# Antibody substitutions against a DUF1653 domain-containing protein

The target is a DUF1653 domain-containing protein from unclassified Caudoviricetes: MTNNPITTSRVLHYKPRNTNYRMLHHNVKIKSSDGSWELGCVYQDKDSGNIYTRPYSMFDIGNWEIVK

The starting antibody Fv, numbered sequentially along its heavy (H:) and light (L:) chains, is: VH: EVQLQESGPSLVKPSQTLSLTCSVTGDSVTDNTWNWIRKFPGNKLEYMGYISLFGSTNYNPSLKSRISITRDTSKNQYYLQLNSVTTEDTATYYCARTARDVWLGYWGQGTTLTVSS VL: DVLMTQTPLSLPVSLGDQASISCRSSQSLIDDFGDNALEWYLQKPGQSPKLLIYKASERASGVPDRFSGSGSGTDFTLKISRVEAEDLGVYYCFQYLNNKITFGAGTKLELK

Backbone model:
Amino acid sequence: MTNNPITTSRVLHYKPRNTNYRMLHHNVKIKSSDGSWELGCVYQDKDSGNIYTRPYSMFDIGNWEIVK
Amino acid sequence: EVQLQESGPSLVKPSQTLSLTCSVTGDSVTDNTWNWIRKFPGNKLEYMGYISLFGSTNYNPSLKSRISITRDTSKNQYYLQLNSVTTEDTATYYCARTARDVWLGYWGQGTTLTVSS
Amino acid sequence: DVLMTQTPLSLPVSLGDQASISCRSSQSLIDDFGDNALEWYLQKPGQSPKLLIYKASERASGVPDRFSGSGSGTDFTLKISRVEAEDLGVYYCFQYLNNKITFGAGTKLELK
Repeated sequence: MTNNPITTSRVLHYKPRNTNYRMLHHNVKIKSSDGSWELGCVYQDKDSGNIYTRPYSMFDIGNWEIVK
Repeated sequence: EVQLQESGPSLVKPSQTLSLTCSVTGDSVTDNTWNWIRKFPGNKLEYMGYISLFGSTNYNPSLKSRISITRDTSKNQYYLQLNSVTTEDTATYYCARTARDVWLGYWGQGTTLTVSS
Repeated sequence: DVLMTQTPLSLPVSLGDQASISCRSSQSLIDDFGDNALEWYLQKPGQSPKLLIYKASERASGVPDRFSGSGSGTDFTLKISRVEAEDLGVYYCFQYLNNKITFGAGTKLELK
């Protein structure tokens, strides 16, 4: 987790959709459906404005490119 | 409207390097992911690789030792280089760009390249 | 690598028939947002491939509603409800998840 470069990123590119995301918050505690807490982030689609949250563990790294 | 057009030689000798250009209008090569695909005789398609909007590349593992994809932002072009060709590299070569939600949203018309002595 | 198995490889039809083409992947194609990273293309003779379906089931702009895609995860189907002469050609499934990018072998839709 500490060596995951997404954890310090400011902009991500998602290859399957050809979409870009602004990272709004890092190191957010996210409650999963199994009742556990995981660290994750909050990010926003630069085009649609939709805001998402995701645990860092749920990024399929090969689908993402870190822009900055 | 985005348009892509392949150009390059139609004939290359075995052991030489194949070099193709994709010329892009209606978009910048820095704005999307740019792909190369080829179609063999017999209608089999092979995905060759891409150069991303940020200049990173990803190659088909079967070609990884021979392939290079580069771009020239001032000419708004991107390129395919394939080293040490054999007759098995005879194919129609296509360039293609991503679109939102679609990997191969825009295609060039294709250029046929024959590898022959 | 992800293997894409496309069946049948040749599909002879009469005009007006329903046609069904199957594509199976060796791995799930569900992406980070729950969509399938699976597309269908048609290549007619003398033309470049043309997108028919994206996200396994979404028709591309201008594609007639007689084309439909279905399936999720590993098993996918393209259906043509009433084959027309303009539908003849080679159909390919295509996936692009996790930088593993692969075409199916193709299905030639041809007249009996």

The structures and binding effects described here, however plausible, are computed predictions and have not been measured.

## 1. L:p.Tyr96Asp

If L:p.Tyr96Asp were adopted, would it be worth keeping for binding purposes? Not especially; predicted binding barely changes.

L:Tyr96 in CDR-L3 rests against target Pro16, and the much smaller aspartate still reaches that proline. The contact apparently does not require an aromatic ring. The starting design remains the parent.

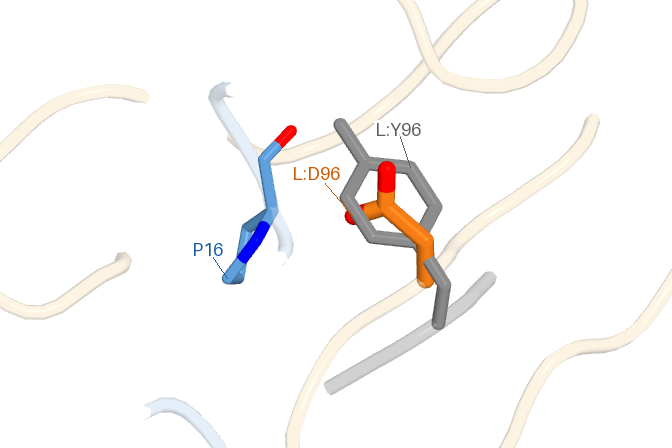
L:p.Tyr96Asp beside target Pro16, with the old side chain in gray, the new one in orange and the target in blue. In every panel, a dashed line is a polar contact in that particular model; the text counts only contacts that most of the models share.

## 2. L:p.Asp32Gly + L:p.Phe33Leu + L:p.Lys55Arg

True or false: L:p.Asp32Gly + L:p.Phe33Leu + L:p.Lys55Arg strengthens binding to the target. False; predicted binding gets far weaker.

In the parent's CDR-L1, L:Asp32 hydrogen-bonds with target Tyr14, Arg54, Asp60, Asn63 and Trp64, while L:Phe33 nestles among target Tyr14, Arg17, Tyr21, Tyr43, Tyr52 and Trp64. L:Lys55 in CDR-L2 lies near the similarly charged target Arg17. The mutant cannot be placed reliably on the target. Removing a polar side chain and an aromatic ring from this patch is probably costly, but no single substitution can be blamed.

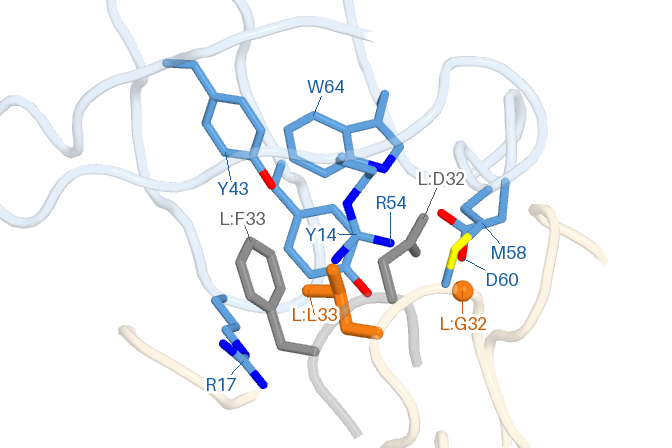
L:p.Asp32Gly + L:p.Phe33Leu among target Tyr14, Arg17, Tyr43, Arg54, Asp60 and Trp64.

## 3. H:p.Ser52Glu + H:p.Ser56Ala

True or false: H:p.Ser52Glu + H:p.Ser56Ala would cost the antibody some of its binding. True, some predicted binding is lost.

Both CDR-H2 serines hydrogen-bond to target Glu65 in the parent. The mutant's bound arrangement is uncertain, so any explanation rests on chemistry: glutamate may repel that carboxylate, and alanine has no hydroxyl to offer it.

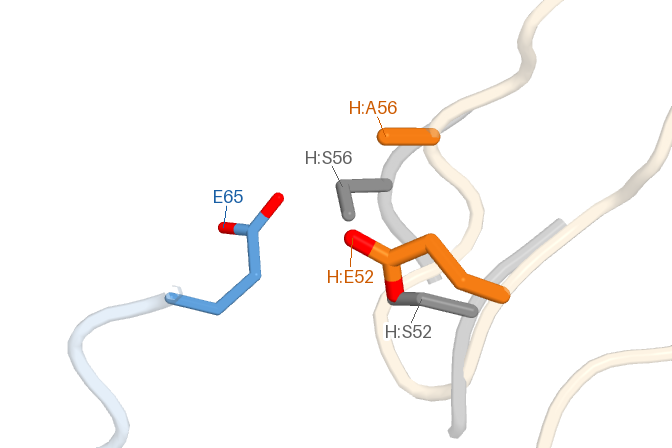
H:p.Ser52Glu + H:p.Ser56Ala beside target Glu65.

## 4. H:p.Tyr50Asn + H:p.Ala99Ile + L:p.Tyr96Val

Does H:p.Tyr50Asn + H:p.Ala99Ile + L:p.Tyr96Val reduce binding to the target? No, computed binding holds.

H:Tyr50 in CDR-H2 hydrogen-bonds to target Lys15, whereas the shorter asparagine finds no lasting partner. H:Ile99 in CDR-H3 only grazes target Arg17 and Asn18, as alanine does, and L:Val96 maintains the packing against target Pro16. The lost hydrogen bond seems dispensable in this combination. The parent is unchanged.

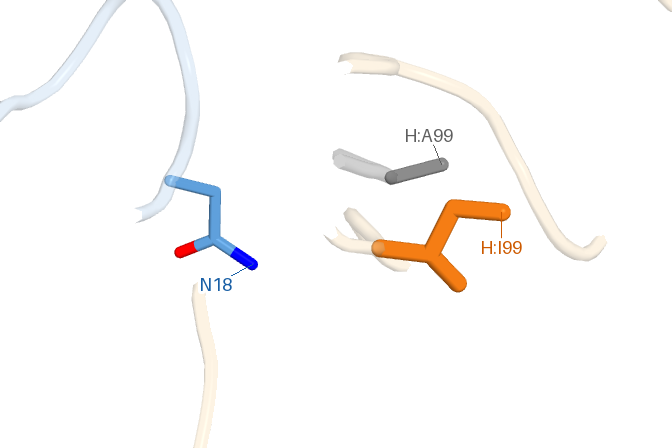
H:p.Ala99Ile beside target Asn18.

## 5. H:p.Thr98Ile

With H:p.Thr98Ile, would the antibody hold onto the target more firmly? No, it is predicted to hold about as firmly as before.

H:Thr98 in CDR-H3 both packs against and hydrogen-bonds to target Asn18. Isoleucine is similarly branched but lacks the hydroxyl, so only the packing survives. That bond appears to add little, and the parent stays as it is.

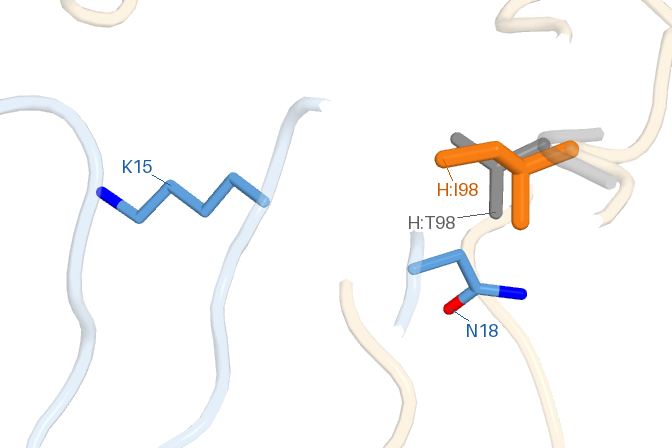
H:p.Thr98Ile with target Lys15 and Asn18.

## 6. H:p.Ser56Glu

Where does the H:p.Ser56Glu mutant stand relative to the parent in binding? The prediction puts them level, and the parent is kept.

A hydrogen bond to target Glu65 gives way to two neighboring negative charges. The contacts do not explain why this is tolerated. The result suggests, without proving it, that the loss in mutant 3 involves H:52.

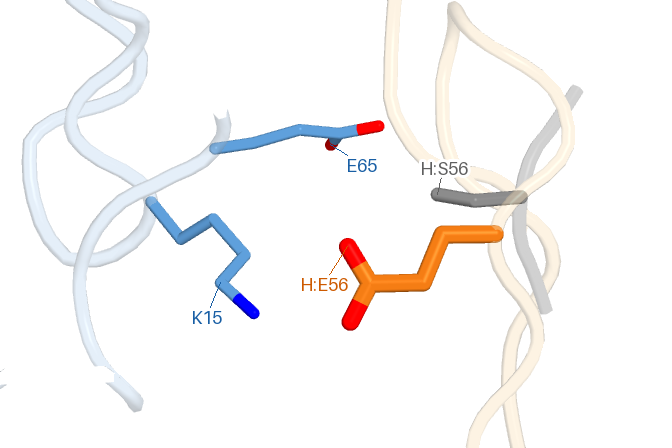
H:p.Ser56Glu with target Lys15 and Glu65.

## 7. H:p.Asn32Arg + H:p.Asp101Asn

Would H:p.Asn32Arg + H:p.Asp101Asn be worth keeping for the sake of binding? Not especially; modelled binding hardly moves.

In CDR-H1, replacing H:Asn32 removes a hydrogen bond to target Asn18, and the arginine makes no consistent contact. The backbone of H:Ala99 gains a bond to that same target residue, perhaps compensating. In CDR-H3, H:Asn101 preserves the aspartate's bond to target Arg17, which joins the two backbones and so need not depend on side-chain charge.

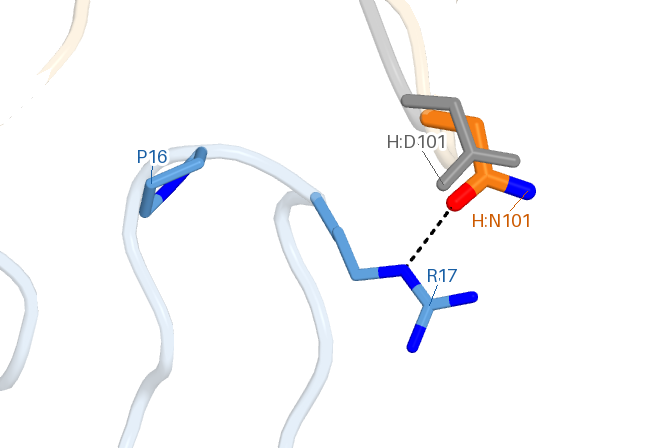
H:p.Asp101Asn with target Pro16 and Arg17.

## 8. L:p.Asp32Tyr

True or false: L:p.Asp32Tyr strengthens binding to the target. False; binding is predicted to be far weaker.

L:Asp32 fits against target Tyr14, Asp60 and Trp64 and makes hydrogen bonds through both its backbone and its side chain. No trustworthy bound structure emerges with tyrosine, whose ring is probably too bulky to reproduce that network. This single substitution shows that the position is sensitive in its own right, and that aspartate suits it despite the nearby negative charge of target Asp60.

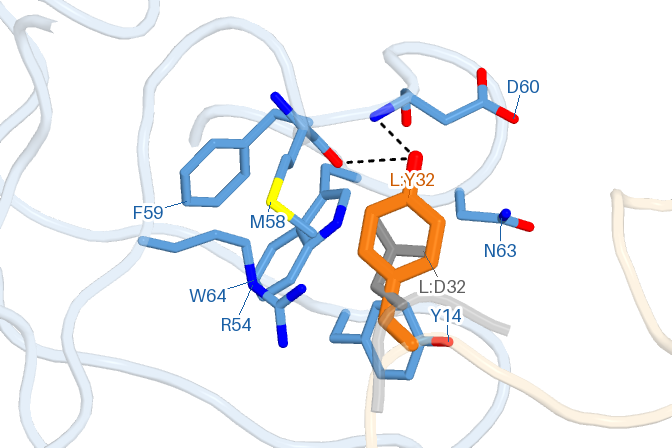
L:p.Asp32Tyr among target Tyr14, Arg54, Asp60, Asn63 and Trp64.

## 9. H:p.Arg100Thr

True or false: H:p.Arg100Thr would cost the antibody some of its binding. False; predicted binding is retained at about the parent's level.

H:Arg100 in CDR-H3 lies against target Thr19 and forms salt bridges with target Asp45 and Asp47. Threonine gives these up and merely brushes target Arg17, while H:Thr98 stops packing against target Asn18. Surface salt bridges can be worth little once the cost of displacing water is paid, which may be the case here. The substitution is not carried forward.

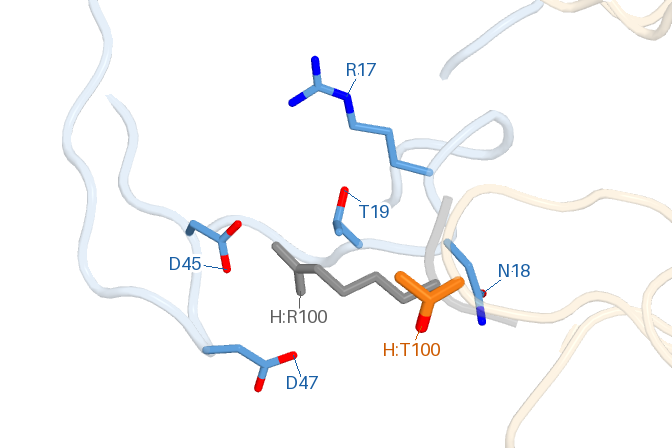
H:p.Arg100Thr with target Arg17, Asn18, Thr19, Asp45 and Asp47.

## 10. H:p.Arg100Leu

Does H:p.Arg100Leu reduce binding to the target? Yes, it reduces predicted binding.

Leucine cannot form the arginine's salt bridges, but neither can the tolerated threonine, so their loss is an incomplete explanation. A wholly nonpolar side chain may suit the surroundings of target Asp45 and Asp47 less well than a small polar one. The mutant's placement is too uncertain to confirm this.

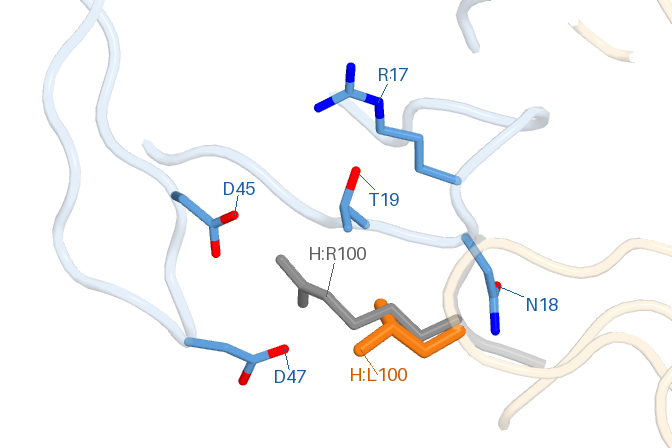
H:p.Arg100Leu with target Arg17, Asn18, Thr19, Asp45 and Asp47.

## 11. H:p.Ser56Arg

Would H:p.Ser56Arg give the antibody a firmer hold on the target? No, the expected hold is about as firm as before.

Arginine looks like a natural partner for target Glu65, yet it only trades the serine's hydrogen bond for packing, with no salt bridge. Serine, glutamate and arginine all fare alike, so charge seems to matter little at H:56. The starting design is still the parent.

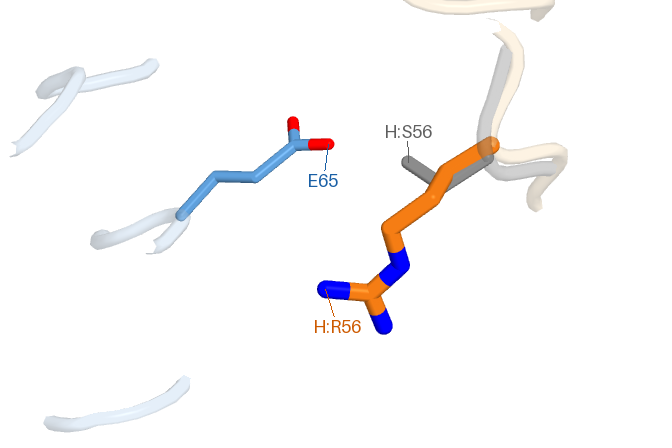
H:p.Ser56Arg beside target Glu65.

## 12. H:p.Ser52Asn

Where does the H:p.Ser52Asn mutant stand relative to the parent? It is ahead in predicted binding and becomes the new parent.

Asparagine keeps the serine's hydrogen bond to target Glu65. Elsewhere, L:Asn99 gains packing against target Lys15, H:Tyr50 loses its bond to that lysine, and H:Leu53 no longer packs against target His13. A slightly longer neutral donor may meet the carboxylate more comfortably, although these mixed changes do not clearly explain the gain.

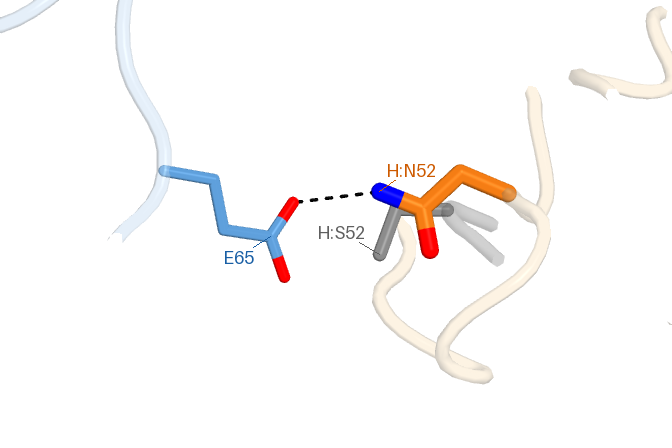
H:p.Ser52Asn beside target Glu65.

## 13. H:p.Phe54Tyr

If H:p.Phe54Tyr were adopted, would it be worth keeping? Yes, predicted binding improves, and it joins H:Asn52 in the parent.

The ring of H:Phe54 in CDR-H2 lies against target His13 and Val67. Tyrosine preserves both contacts and adds a hydrogen bond to target Asn20. The likely benefit is that its hydroxyl reaches a polar partner without sacrificing the ring's packing.

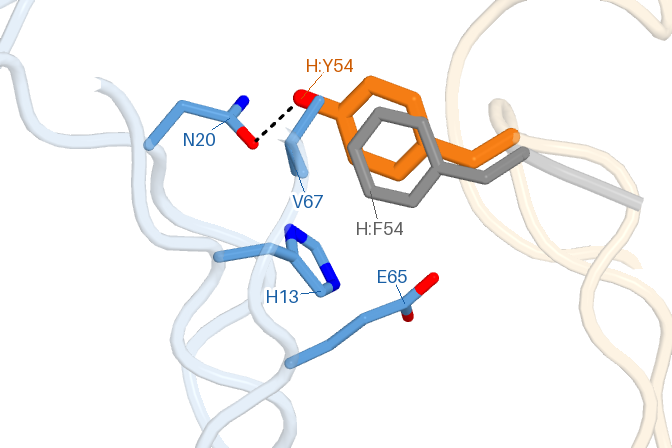
H:p.Phe54Tyr with target His13, Asn20, Glu65 and Val67.

## 14. H:p.Ala99Gly

True or false: H:p.Ala99Gly strengthens binding to the target. False; computed binding gets weaker, and the parent keeps its alanine.

Both residues make only glancing contact with target Arg17 and Asn18. With glycine, however, nearby H:Asp101 loses its backbone hydrogen bond to target Arg17. The effect may be indirect, with glycine loosening CDR-H3 in this particular sequence context.

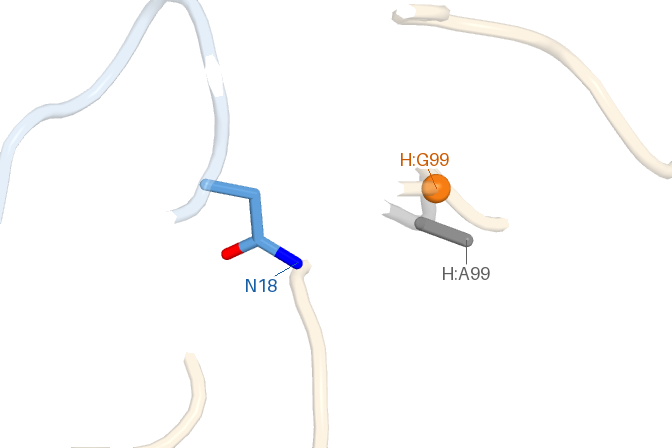
H:p.Ala99Gly beside target Asn18.

## 15. H:p.Trp103Tyr + L:p.Asp35Ile

True or false: H:p.Trp103Tyr + L:p.Asp35Ile would cost the antibody some of its binding. False; it gains predicted binding, and both substitutions enter the parent.

In CDR-H3, H:Trp103 leans on target Lys15, whereas tyrosine leans on target Pro16. In CDR-L1, the salt bridge from L:Asp35 to target Arg17 is replaced by isoleucine packing against that arginine. L:Asp31 also gains a hydrogen bond to target Tyr14, and L:Lys55 no longer sits close to the like charge of target Arg17. Better packing and less repulsion may outweigh the salt bridge, but neither substitution can be credited alone.

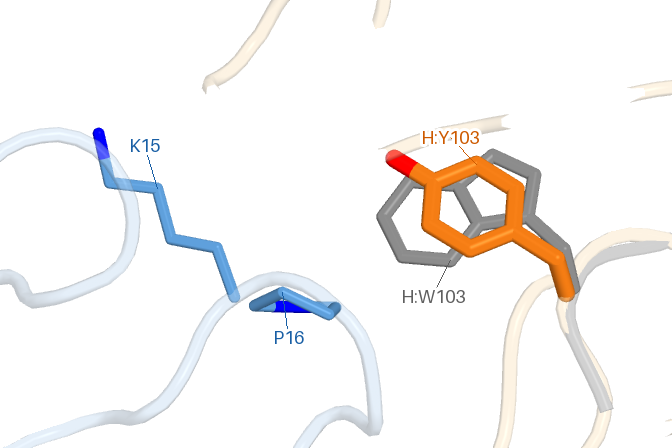
H:p.Trp103Tyr with target Lys15 and Pro16.

## 16. H:p.Tyr50Arg + H:p.Tyr54Arg

Does H:p.Tyr50Arg + H:p.Tyr54Arg reduce binding to the target? Yes, predicted binding falls sharply, and the pair is dropped.

Where H:Tyr50 scarcely reaches target Lys15, arginine sets a second positive charge beside it. H:Arg54 packs against target Glu65 and Val67 and bonds to the backbone of target Ile66 and Val67, but gives up the tyrosine's contacts with target His13 and Asn20. Hydrogen bonds also vanish from H:Thr33 to target Asn18, H:Ser56 to target Glu65, and L:Asp32 to target Trp64. Together the arginines appear to unsettle the wider interface.

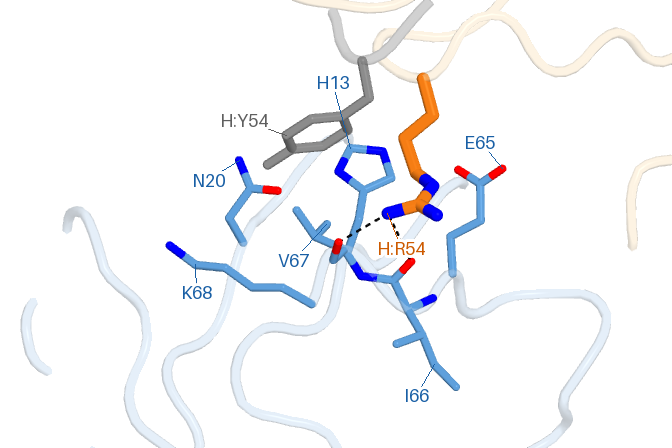
H:p.Tyr54Arg with target His13, Asn20, Glu65, Ile66, Val67 and Lys68.

## 17. H:p.Thr98Ser + H:p.Ala99Gly + L:p.Tyr96Phe

With H:p.Thr98Ser + H:p.Ala99Gly + L:p.Tyr96Phe, would the antibody hold onto the target more firmly? Yes, it is predicted to, and this mutant becomes the parent.

H:Ser98 only skims target Asn18, against which threonine packs. H:Gly99 stays at the fringe of target Arg17 and Asn18, and L:Phe96 keeps the tyrosine's contact with target Pro16. These contacts do not account for the gain. The glycine is unfavorable alone in mutant 14, so its effect may depend on its companions or on the changed parent, or may simply be outweighed.

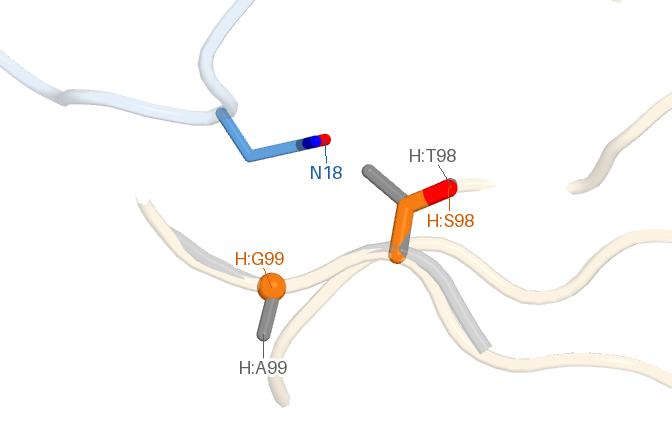
H:p.Thr98Ser + H:p.Ala99Gly beside target Asn18.

## 18. H:p.Asn52Tyr + L:p.Ile35Leu

Where does H:p.Asn52Tyr + L:p.Ile35Leu stand relative to the parent? It is far behind in predicted binding and is not kept.

H:Tyr52 exchanges the asparagine's hydrogen bond to target Glu65 for bonds to target His13 and Asn20, and packs against target His13, Glu65 and Val67. Meanwhile H:Tyr54 loses its own contacts with target His13 and Asn20, suggesting that the two rings compete for one site.

L:Leu35 packs against target Arg17, which isoleucine touches only lightly in this parent. L:Leu97 gains packing with target Pro16 and L:Asn99 a bond to target Lys15, but L:Asp31 loses its bond to target Tyr14. The new contacts apparently fail to repay the displaced ones, though each substitution's share is unknown.

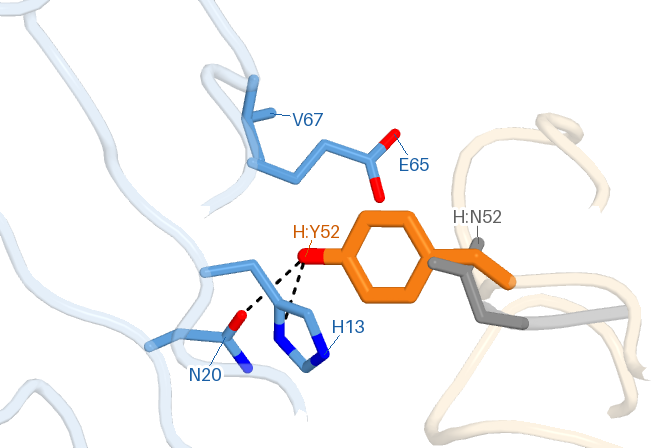
H:p.Asn52Tyr with target His13, Asn20, Glu65 and Val67.

## The final design and what the target favors

Mutant 17 is the best design overall, with far better predicted binding than the start. It carries H:p.Ser52Asn + H:p.Phe54Tyr + H:p.Thr98Ser + H:p.Ala99Gly + H:p.Trp103Tyr + L:p.Asp35Ile + L:p.Tyr96Phe.

Its sequence is: VH: EVQLQESGPSLVKPSQTLSLTCSVTGDSVTDNTWNWIRKFPGNKLEYMGYINLYGSTNYNPSLKSRISITRDTSKNQYYLQLNSVTTEDTATYYCARSGRDVYLGYWGQGTTLTVSS VL: DVLMTQTPLSLPVSLGDQASISCRSSQSLIDDFGINALEWYLQKPGQSPKLLIYKASERASGVPDRFSGSGSGTDFTLKISRVEAEDLGVYYCFQFLNNKITFGAGTKLELK

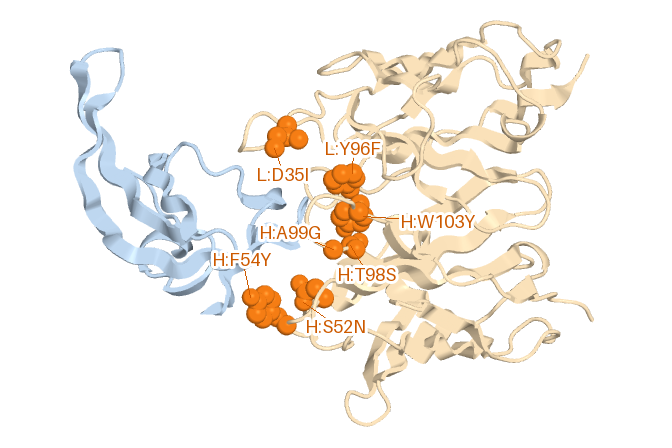
The whole final complex, with the target in pale blue, the antibody in pale orange and the side chains that differ from the start as orange spheres.

The predictions favor an interface anchored by CDR-L1, with aspartate at L:32 bonding to target Tyr14, Asn63 and Trp64. Phenylalanine at L:33 fills the adjacent aromatic patch, although it is never tested alone. In CDR-H2 they favor a compact neutral donor, asparagine, at H:52 facing target Glu65, and tyrosine at H:54 to cover target His13 and Val67 while bonding to target Asn20.

Along target Pro16 to Asn18, they favor H:Tyr103 with L:Ile35, and H:Ser98 with H:Gly99 and L:Phe96, each supported only as a group. H:56 and L:96 tolerate varied side chains, and H:100 accepts arginine or threonine.

They disfavor tyrosine at L:32, leucine at H:100 and glycine introduced alone at H:99. They also disfavor the combinations that shrink L:32 and L:33, put glutamate or tyrosine at H:52, or place arginines at both H:50 and H:54.